Biochemist: The target is a response regulatory domain-containing protein from Actinomycetes. What is the site like?

Structural biologist: It combines helix, strand and loop, with both greasy and charged side chains.

Biochemist: The binder is a nanobody, numbered sequentially along its chain.

Target: MEIMVLQFGRLRCLIVDDSPRFSDTARRLLERQGITVVGTASNTADAVRSAAELQPDVILVDVELGAESGFELAERLDEDAFPAAVILISTHAEQDLADLIAGSPAVGFVSKSELSSEAIRDLLGAGDGTEGEPVAPVSGPRGR

Starting binder: EVQLVESGGGLVQAGGSLRLSCVASGIISGIYYMAWYRQPPGNERDWVATIAPRRTKYADSVKGRFTVSRDNAKNTLYLQMNSLEPEDTATYYCWDTLNRIWGQGTLVTVSS

Predicted complex (target, then binder):
């Protein structure tokens, strides 16, 4: 019989956002859709502490975290060797942040208006093709 | 549902090489965000390497010696282990973050 610490049946998510209203709304949405929100944090220091303590599978990081940068937090989490997948979130459109997203160790990006369990799951197990290499009509070289 | 099966473990002398495989069975859209962990005898499970869409990451203890890769046509994750040392002795597990599933593990023993 396989009994594993990480087989709880649901993804465990930590939400990092400085808006309590958004965090509460996102928690209710994601839990309704089968993701367990194990905690929330509103700044970098609390996020790093919570990630270590709660051992989430996924960390949602707002790119604008008050006076702090979610891109910098994503770098910090990667440097600290947390195995959790980091997904950047924002009210901005992905194309407006494309260069910053491409340079980030995060696995992907979801606009806050499109946040859902399906969007998260797609980023974690995306696609039939090479992820991060869409069939782009834009240019021959990969400008990512 | 996805099921992970590791293979390729065995006994090898220090300085040797092994390649581990982790085959994901079930309806799979591809190896996307997965990892290798290892559990030395009598110790906790330690992270070894992660493969993600745009990068790979390695624990400091294996960096430069181990390479993680994937073959999505075969739904298989690989761990190429070179320059093995006795401290690499462990049961190696693959992990799929999306499905929160471990494989059963494959034992690697490195003798001096």
């Amino acid at each position: 019989m396989e009994i594993m610490v990480l087989q709880f049946g649901r993804l465990r998510c930590l939400i990092v956002d400085d808006s309590p209203r958004f965090s509460d709304t996102a928690r209710r949405l994601l839990e309704r859709q089968g993701i367990t929100v194990v905690g929330t944090a509103s700044n970098t220091a609390d996020a790093v502490r919570s990630a270590a303590e709660l051992q989430p599978d996924v960390i949602l990081v707002d790119v604008e975290l008050g006076a702090e940068s979610g891109f910098e937090l994503a770098e910090r989490l990667d440097e600290d060797a947390f195995p959790a997948a980091v997904i950047l979130i924002s009210t901005h459109a992905e194309q407006d942040l494309a260069d910053l997203i491409a340079g980030s160790p995060a696995v992907g990006f979801v606009s806050k208006s499109e946040l859902s369990s399906e969007a998260i799951r797609d980023l974690l197990g995306a696609g039939d093709g090479t992820e991060g290499e869409p069939v782009a009509p834009v240019s021959g070289p990969r400008g990512r | 549902e996805v099921q992970l099966v590791e293979s390729g473990g065995g006994l090898v002398q220090a300085g040797g090489s092994l390649r581990l495989s982790c085959v994901a069975s079930g309806i799979i859209s591809g190896i996307y965000y997965m990892a290798w962990y290892r559990q030395p005898p009598g110790n906790e499970r330690d992270w070894v390497a992660t493969i993600a869409p745009r990068r790979t990451k390695y624990a400091d203890s294996v960096k430069g010696r181990f390479t993680v890769s994937r073959d999505n046509a075969k739904n298989t994750l690989y761990l190429q282990m070179n320059s093995l040392e006795p401290e690499d002795t462990a049961t190696y597990y693959c992990w799929d973050t999306l499905n929160r599933i471990w494989g059963q593990g494959t034992l690697v023993t490195v003798s001096s």

Structural biologist: Every structure and binding outcome here is computed, and none is measured. Each round is compared with the parent, the best design so far.

Biochemist: The starting binder has no reliable pose, so Y33 in CDR1 has no known partners. Does Y33W enhance binding?

Structural biologist: No, it is predicted to reduce binding, and the parent stays. The variant has no reliable pose either, so contacts cannot explain why.

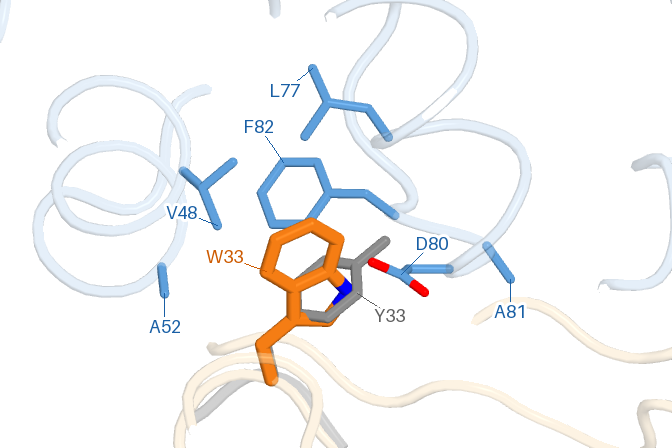
Y33W near target A81 and F82, with the old binder laid onto the new pose, the old side chain gray, the new one orange and target residues blue. Only one of the repeated predictions is pictured each time, with dashes for its possible hydrogen bonds; the description keeps to bonds found in a majority of the models.

Biochemist: Its CDR1 neighbor Y32 also has no known partners. After Y32T, how well does the binder bind?

Structural biologist: Better, by prediction, and this becomes the parent. A pose emerges in which T32 hydrogen-bonds to the backbone of target L124 and rests against G125 and G127. A small polar side chain probably suits this glycine-rich stretch, where backbone is easy to reach.

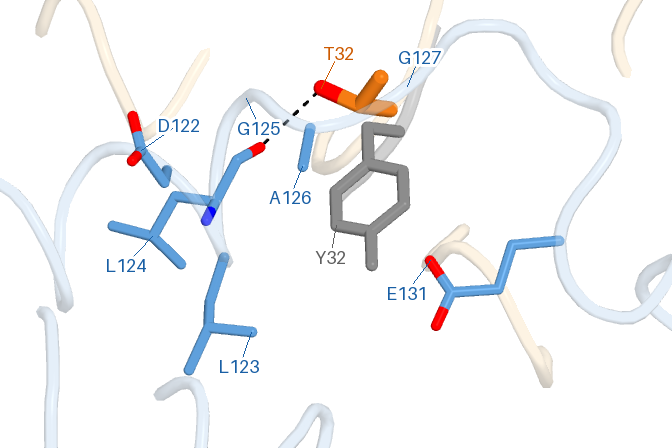
Y32T beside target L124, G125 and G127.

Biochemist: Y33 now hydrogen-bonds to target A84's backbone and lies against A85, V107 and L124, while P53 in CDR2 grazes L123. What is the expected affinity change for Y33R with P53Y?

Structural biologist: A large predicted decrease, with no dependable pose. Arginine may bring charge into a greasy patch, or tyrosine may disturb the loop, but the two cannot be separated.

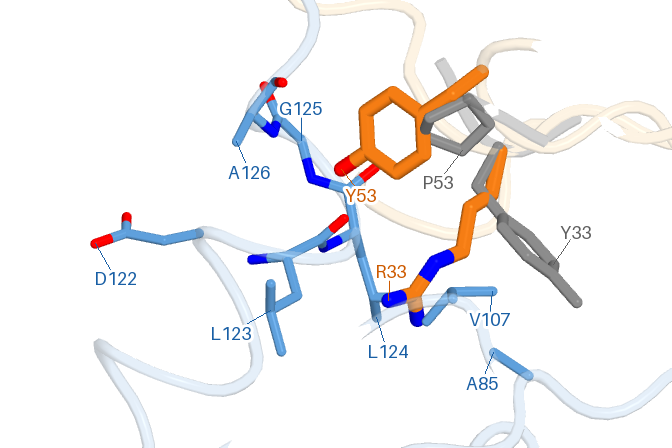
Y33R and P53Y near target A85, V107 and L123, with the variant laid onto the parent's pose.

Biochemist: S29 in CDR1 hydrogen-bonds to target G125's backbone, Y33 sits as before, and T56 in CDR2 has no steady partner. Could S29R, Y33M and T56L tighten the hold?

Structural biologist: No, the modelled hold stays similar, so we keep the parent. In a shifted pose, R29 forms salt bridges with target E118 and D122, M33 meets A85 and L124, and L56 brushes V135. The new charge pairs may just offset the lost hydrogen bonds.

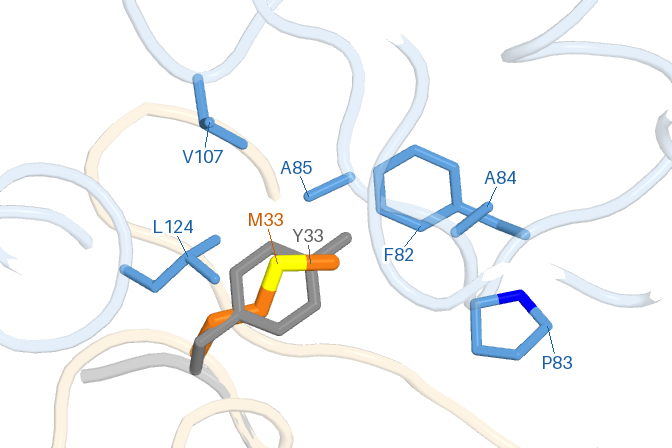
Y33M near target A85 and L124.

Biochemist: In CDR2, P53 brushes target L123, R54 hydrogen-bonds to A106's backbone, and Y58 has no lasting contact. Do P53D, R54F and Y58S enhance binding?

Structural biologist: No, predicted binding falls sharply and the pose becomes uncertain. Losing the arginine's hydrogen bond or the proline's stiffness could contribute.

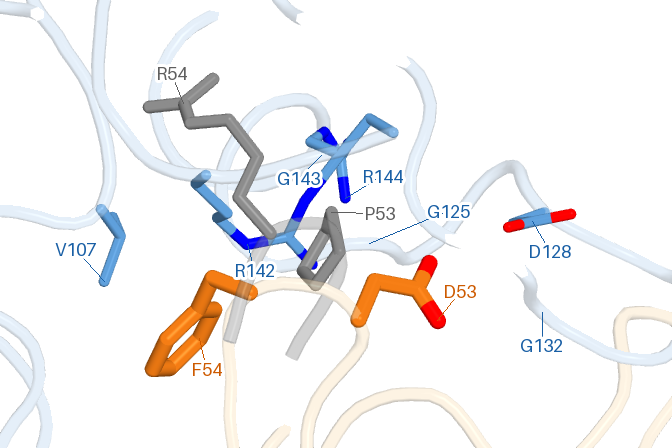
R54F and P53D with target V107, G125 and D128.

Biochemist: Y33 and R54 bond to the backbones of target A84 and A106, and T56 is free. How does the binder fare after Y33Q, R54P and T56F?

Structural biologist: Probably less well, according to the prediction, which gives no firm placement. Glutamine may cover the greasy patch poorly, and proline cannot donate a hydrogen bond.

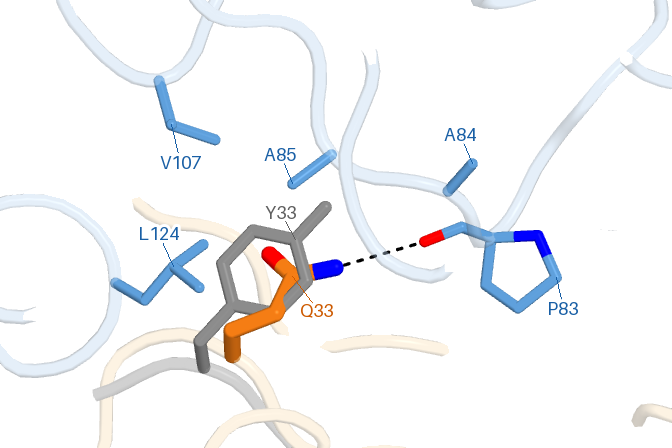
Y33Q near target A84, A85 and V107.

Biochemist: S29 and T32 bond to the backbones of target G125 and L124, with P53 just reaching L123. What affinity change is expected for S29N, T32L and P53L?

Structural biologist: A large computed decrease, without a trustworthy pose. Leucine lacks T32's hydroxyl and may crowd the target loop, though any of the three could be responsible.

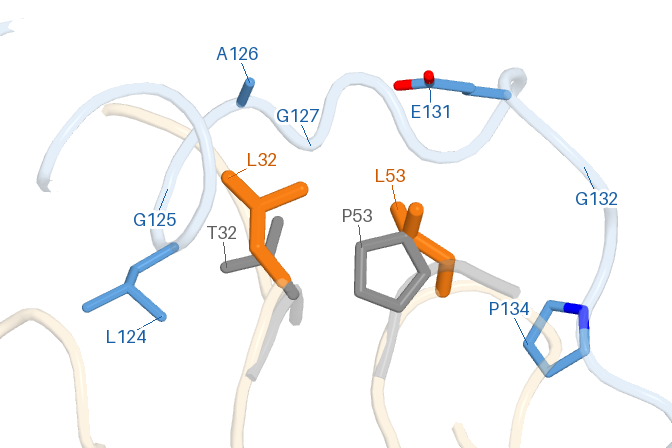
P53L and T32L near target L124, G125 and G127, with the variant laid onto the parent's pose.

Biochemist: R100 in CDR3 forms a salt bridge with target D57, hydrogen-bonds to R10's backbone, and lies along R10, L11 and R12. Could R100Y give a tighter hold?

Structural biologist: No, a much looser hold is predicted, and no pose is convincing. This single swap suggests that the long, positive side chain is an anchor, since tyrosine cannot pair with D57's charge.

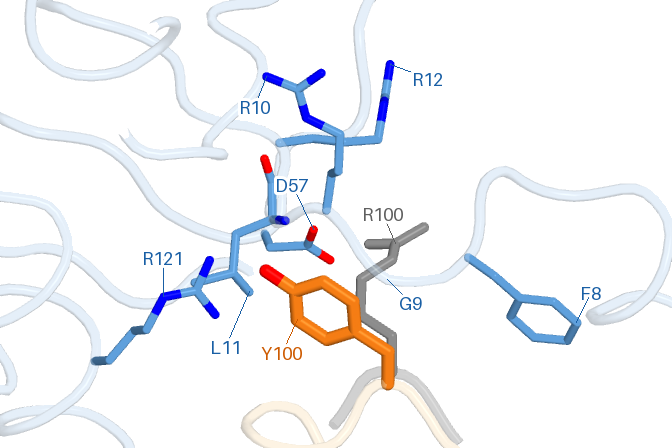
R100Y near target R10, R12 and D57, with the variant laid onto the parent's pose.

Biochemist: S29 still bonds to target G125, and R100 pairs with D57. Does S29T with R100H enhance binding?

Structural biologist: No, modelled binding is greatly reduced and the placement is unclear. Histidine is shorter and mostly neutral, so it probably loses the salt bridge too, although S29T may contribute.

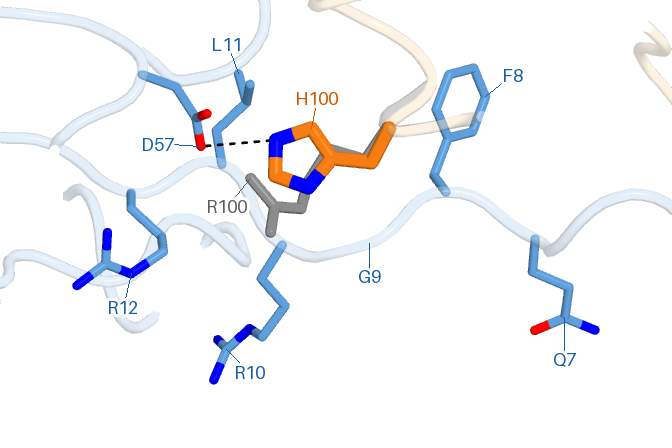
R100H near target R10, R12 and D57.

Biochemist: In CDR2, T50 skims target P83 and R55 forms a salt bridge with D78. L98 in CDR3 rests on R121 and L124. How is binding after T50I, R55Q and L98V?

Structural biologist: The prediction is far weaker, with no settled pose. Glutamine removes the charge facing D78 and valine has less reach than leucine, so either might matter, as might T50I.

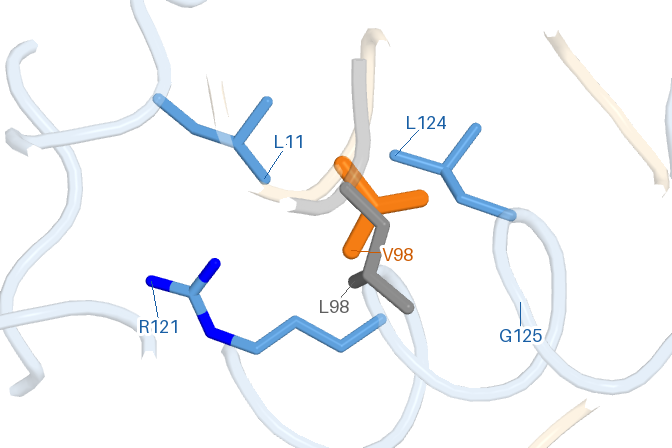
L98V near target L11, R121 and L124.

Biochemist: I51 in CDR2 makes no steady target contact. What is the expected affinity change for I51T?

Structural biologist: None to speak of in the prediction, so the parent stands. T51 has no steady partner either, which may explain the tolerance. The pose shifts, bringing binder R100 and W102 against target F8, for no net gain.

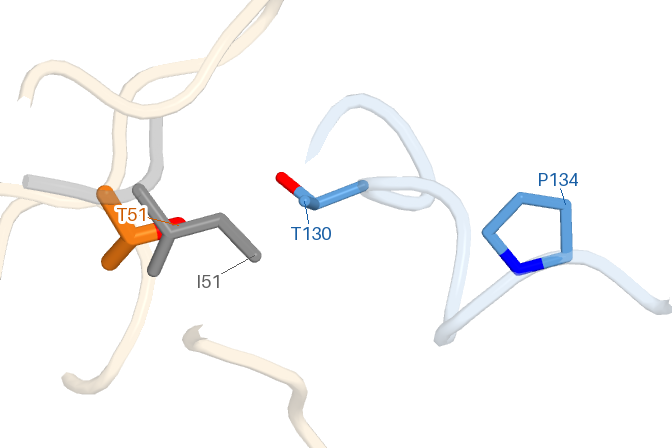
I51T with target T130 and P134.

Biochemist: Y33 bonds to target A84 amid the greasy patch, T50 skims P83, and Y58 is free. Could Y33F, T50I and Y58R tighten the hold?

Structural biologist: No, the computed hold is looser and the pose unresolved. All three swaps remove a hydroxyl, and I cannot assign the loss to any one.

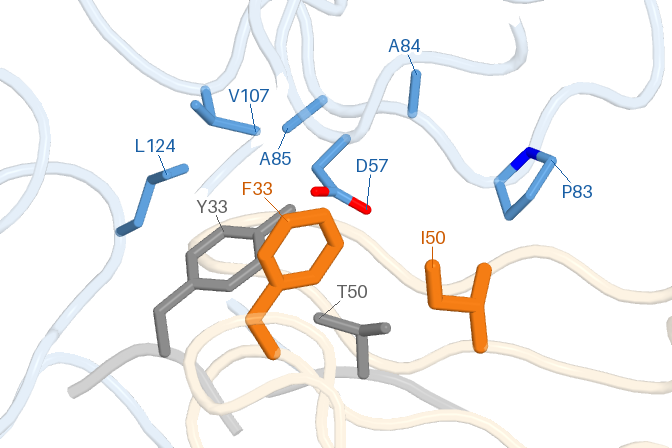
Y33F and T50I near target P83, A84 and A85.

Biochemist: S29 bonds to target G125's backbone, and L98 lies against R121 and L124. Does S29V with L98S enhance binding?

Structural biologist: Yes, it enhances predicted binding, and both swaps enter the parent. V29 has no steady contact, while S98 touches target L124 and A126 and hydrogen-bonds through its backbone to R121. The pose shifts, so binder T32 loses its bond to L124 and Y33 gains a backbone-to-backbone bond there. The benefit may come from this reseating, and neither swap can claim it alone.

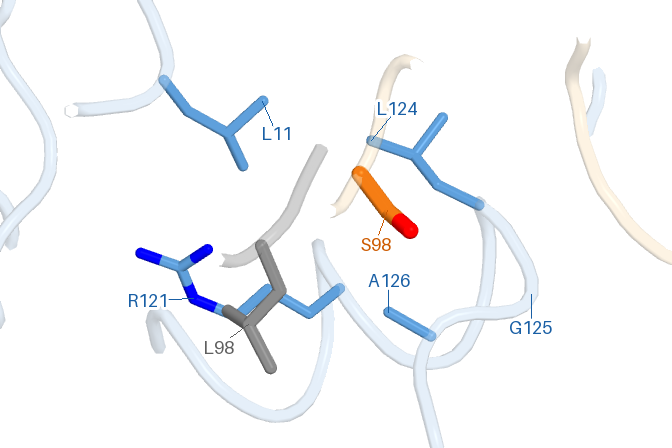
L98S near target R121, L124 and A126.

Biochemist: With S98 now against target R121, L124 and A126, how well does the binder bind after S98F?

Structural biologist: Far less well, the prediction says, and it offers no secure pose. Perhaps the ring does not fit with the neighboring side chains this parent has.

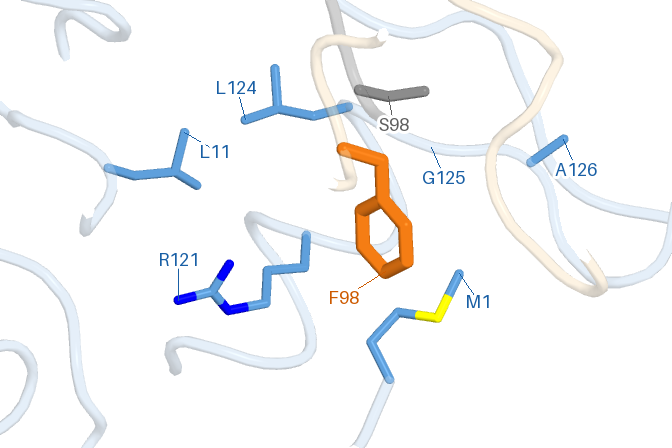
S98F near target L11, R121 and L124.

Biochemist: Y33 now bonds to the backbone of target P83, A84, A85 and L124, and touches V107. In CDR3, W95 grazes D57 and S98 sits as before. What change do you expect from Y33I, W95Y and S98Y?

Structural biologist: A steep decrease in predicted affinity, with the pose in doubt. Isoleucine gives up the ring and hydroxyl at 33 while 98 gains bulk, and either could unsettle this arrangement.

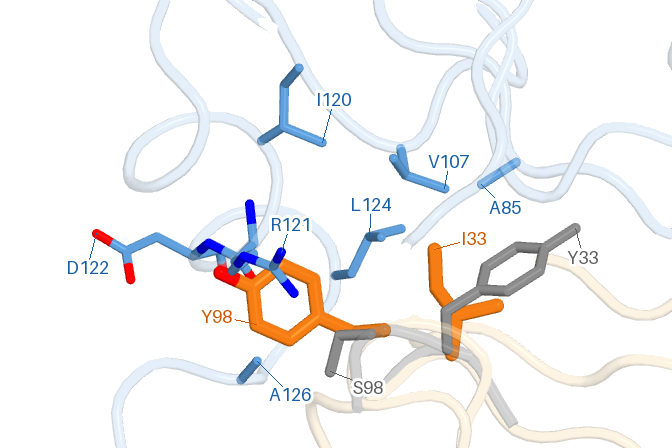
Y33I and S98Y near target A85, R121 and L124, with the variant laid onto the parent's pose.

Biochemist: Y33 keeps those backbone bonds, A52 in CDR2 just reaches target V107, and S98 meets R121, L124 and A126. Could Y33F, A52V and S98F give a tighter hold?

Structural biologist: Yes, a much tighter predicted hold, and this is the new parent. The pose shifts. F33 sits against target L11, D57, A85 and L124, and V52 against V107. F98 covers L11, L124 and A126 and makes a backbone-to-backbone hydrogen bond with G9. Binder W47, in the framework, gains target F82, while R54 loses its bond to A106.

Biochemist: Yet S98F alone lowers predicted binding, as does the earlier set containing Y33F.

Structural biologist: So context matters. The two rings probably share the greasy surface around target L11 and L124 once the binder reseats, perhaps helped by V52. No variant separates their contributions.

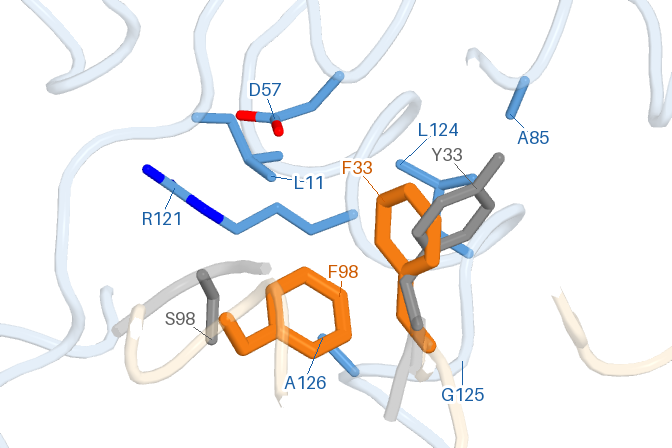
Y33F and S98F near target L11, A85 and L124, with the old binder laid onto the new pose.

Biochemist: V52 rests on target V107. R55 pairs with D78, bonds to P105's backbone and lies across P105 and V107. Does V52Y with R55Y enhance binding?

Structural biologist: No, computed binding drops heavily, leaving no credible pose. Two tyrosines may crowd V107, and the charge facing D78 is gone.

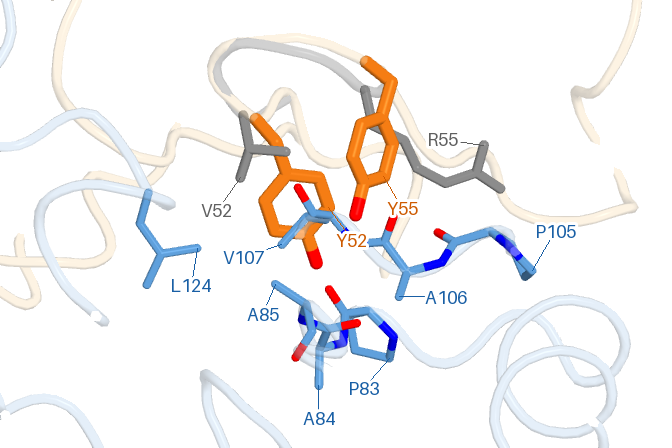
R55Y and V52Y near target P105 and V107, with the variant laid onto the parent's pose.

Biochemist: R54 now only brushes target V107. After R54G, how well does the binder bind?

Structural biologist: Much less well in the prediction, with no reliable placement. So light a contact does not explain that. Glycine may make CDR2 too flexible, or the lost charge may matter.

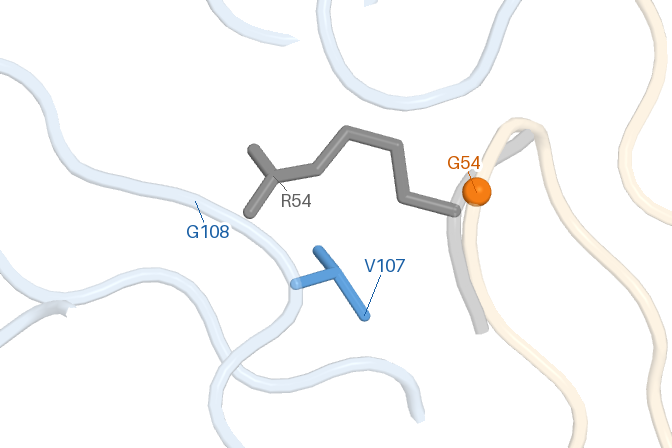
R54G near target V107 and G108, with the variant laid onto the parent's pose.

Biochemist: Which design is best overall?

Structural biologist: The one carrying S29V, Y32T, Y33F, A52V and L98F, the last reached by way of serine. Its predicted binding is far better than the starting binder's, though the interface is only moderately certain.

Final binder: EVQLVESGGGLVQAGGSLRLSCVASGIIVGITFMAWYRQPPGNERDWVATIVPRRTKYADSVKGRFTVSRDNAKNTLYLQMNSLEPEDTATYYCWDTFNRIWGQGTLVTVSS

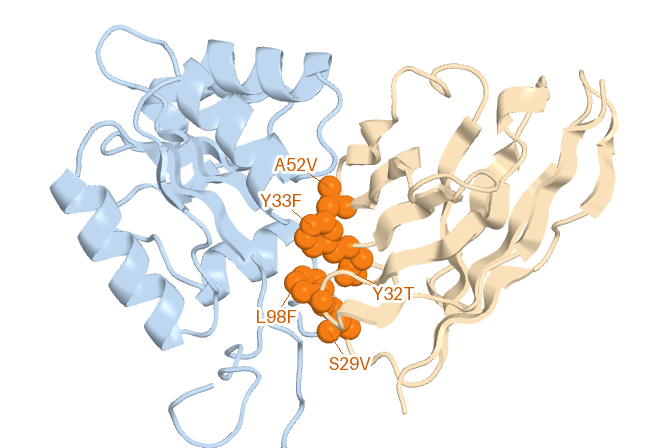
The whole final complex, with the target pale blue, the binder pale orange and side chains that differ from the start as orange spheres.

Biochemist: What does this target want from a binder?

Structural biologist: The predictions favor a hydrophobic center, with binder F33 and F98 together over target L11 and L124. Around it, V52 meets target V107, W47 meets A81 to P83, and V29 meets F8 and A126. They also favor small T32 beside target G125, and arginines at 55 and 100 facing D78 and D57, even though R100 sits close to the like charge of target R12. Binder T50 and K57 add hydrogen bonds to the backbone from target F82 to A84.

Biochemist: And what should I avoid?

Structural biologist: The predictions disfavor losing R100, putting glycine at 54, or adding a ring at 98 without accompanying swaps. Replacing P53 or R55, or making 33 strongly polar, also fares poorly, although those swaps appear only alongside others.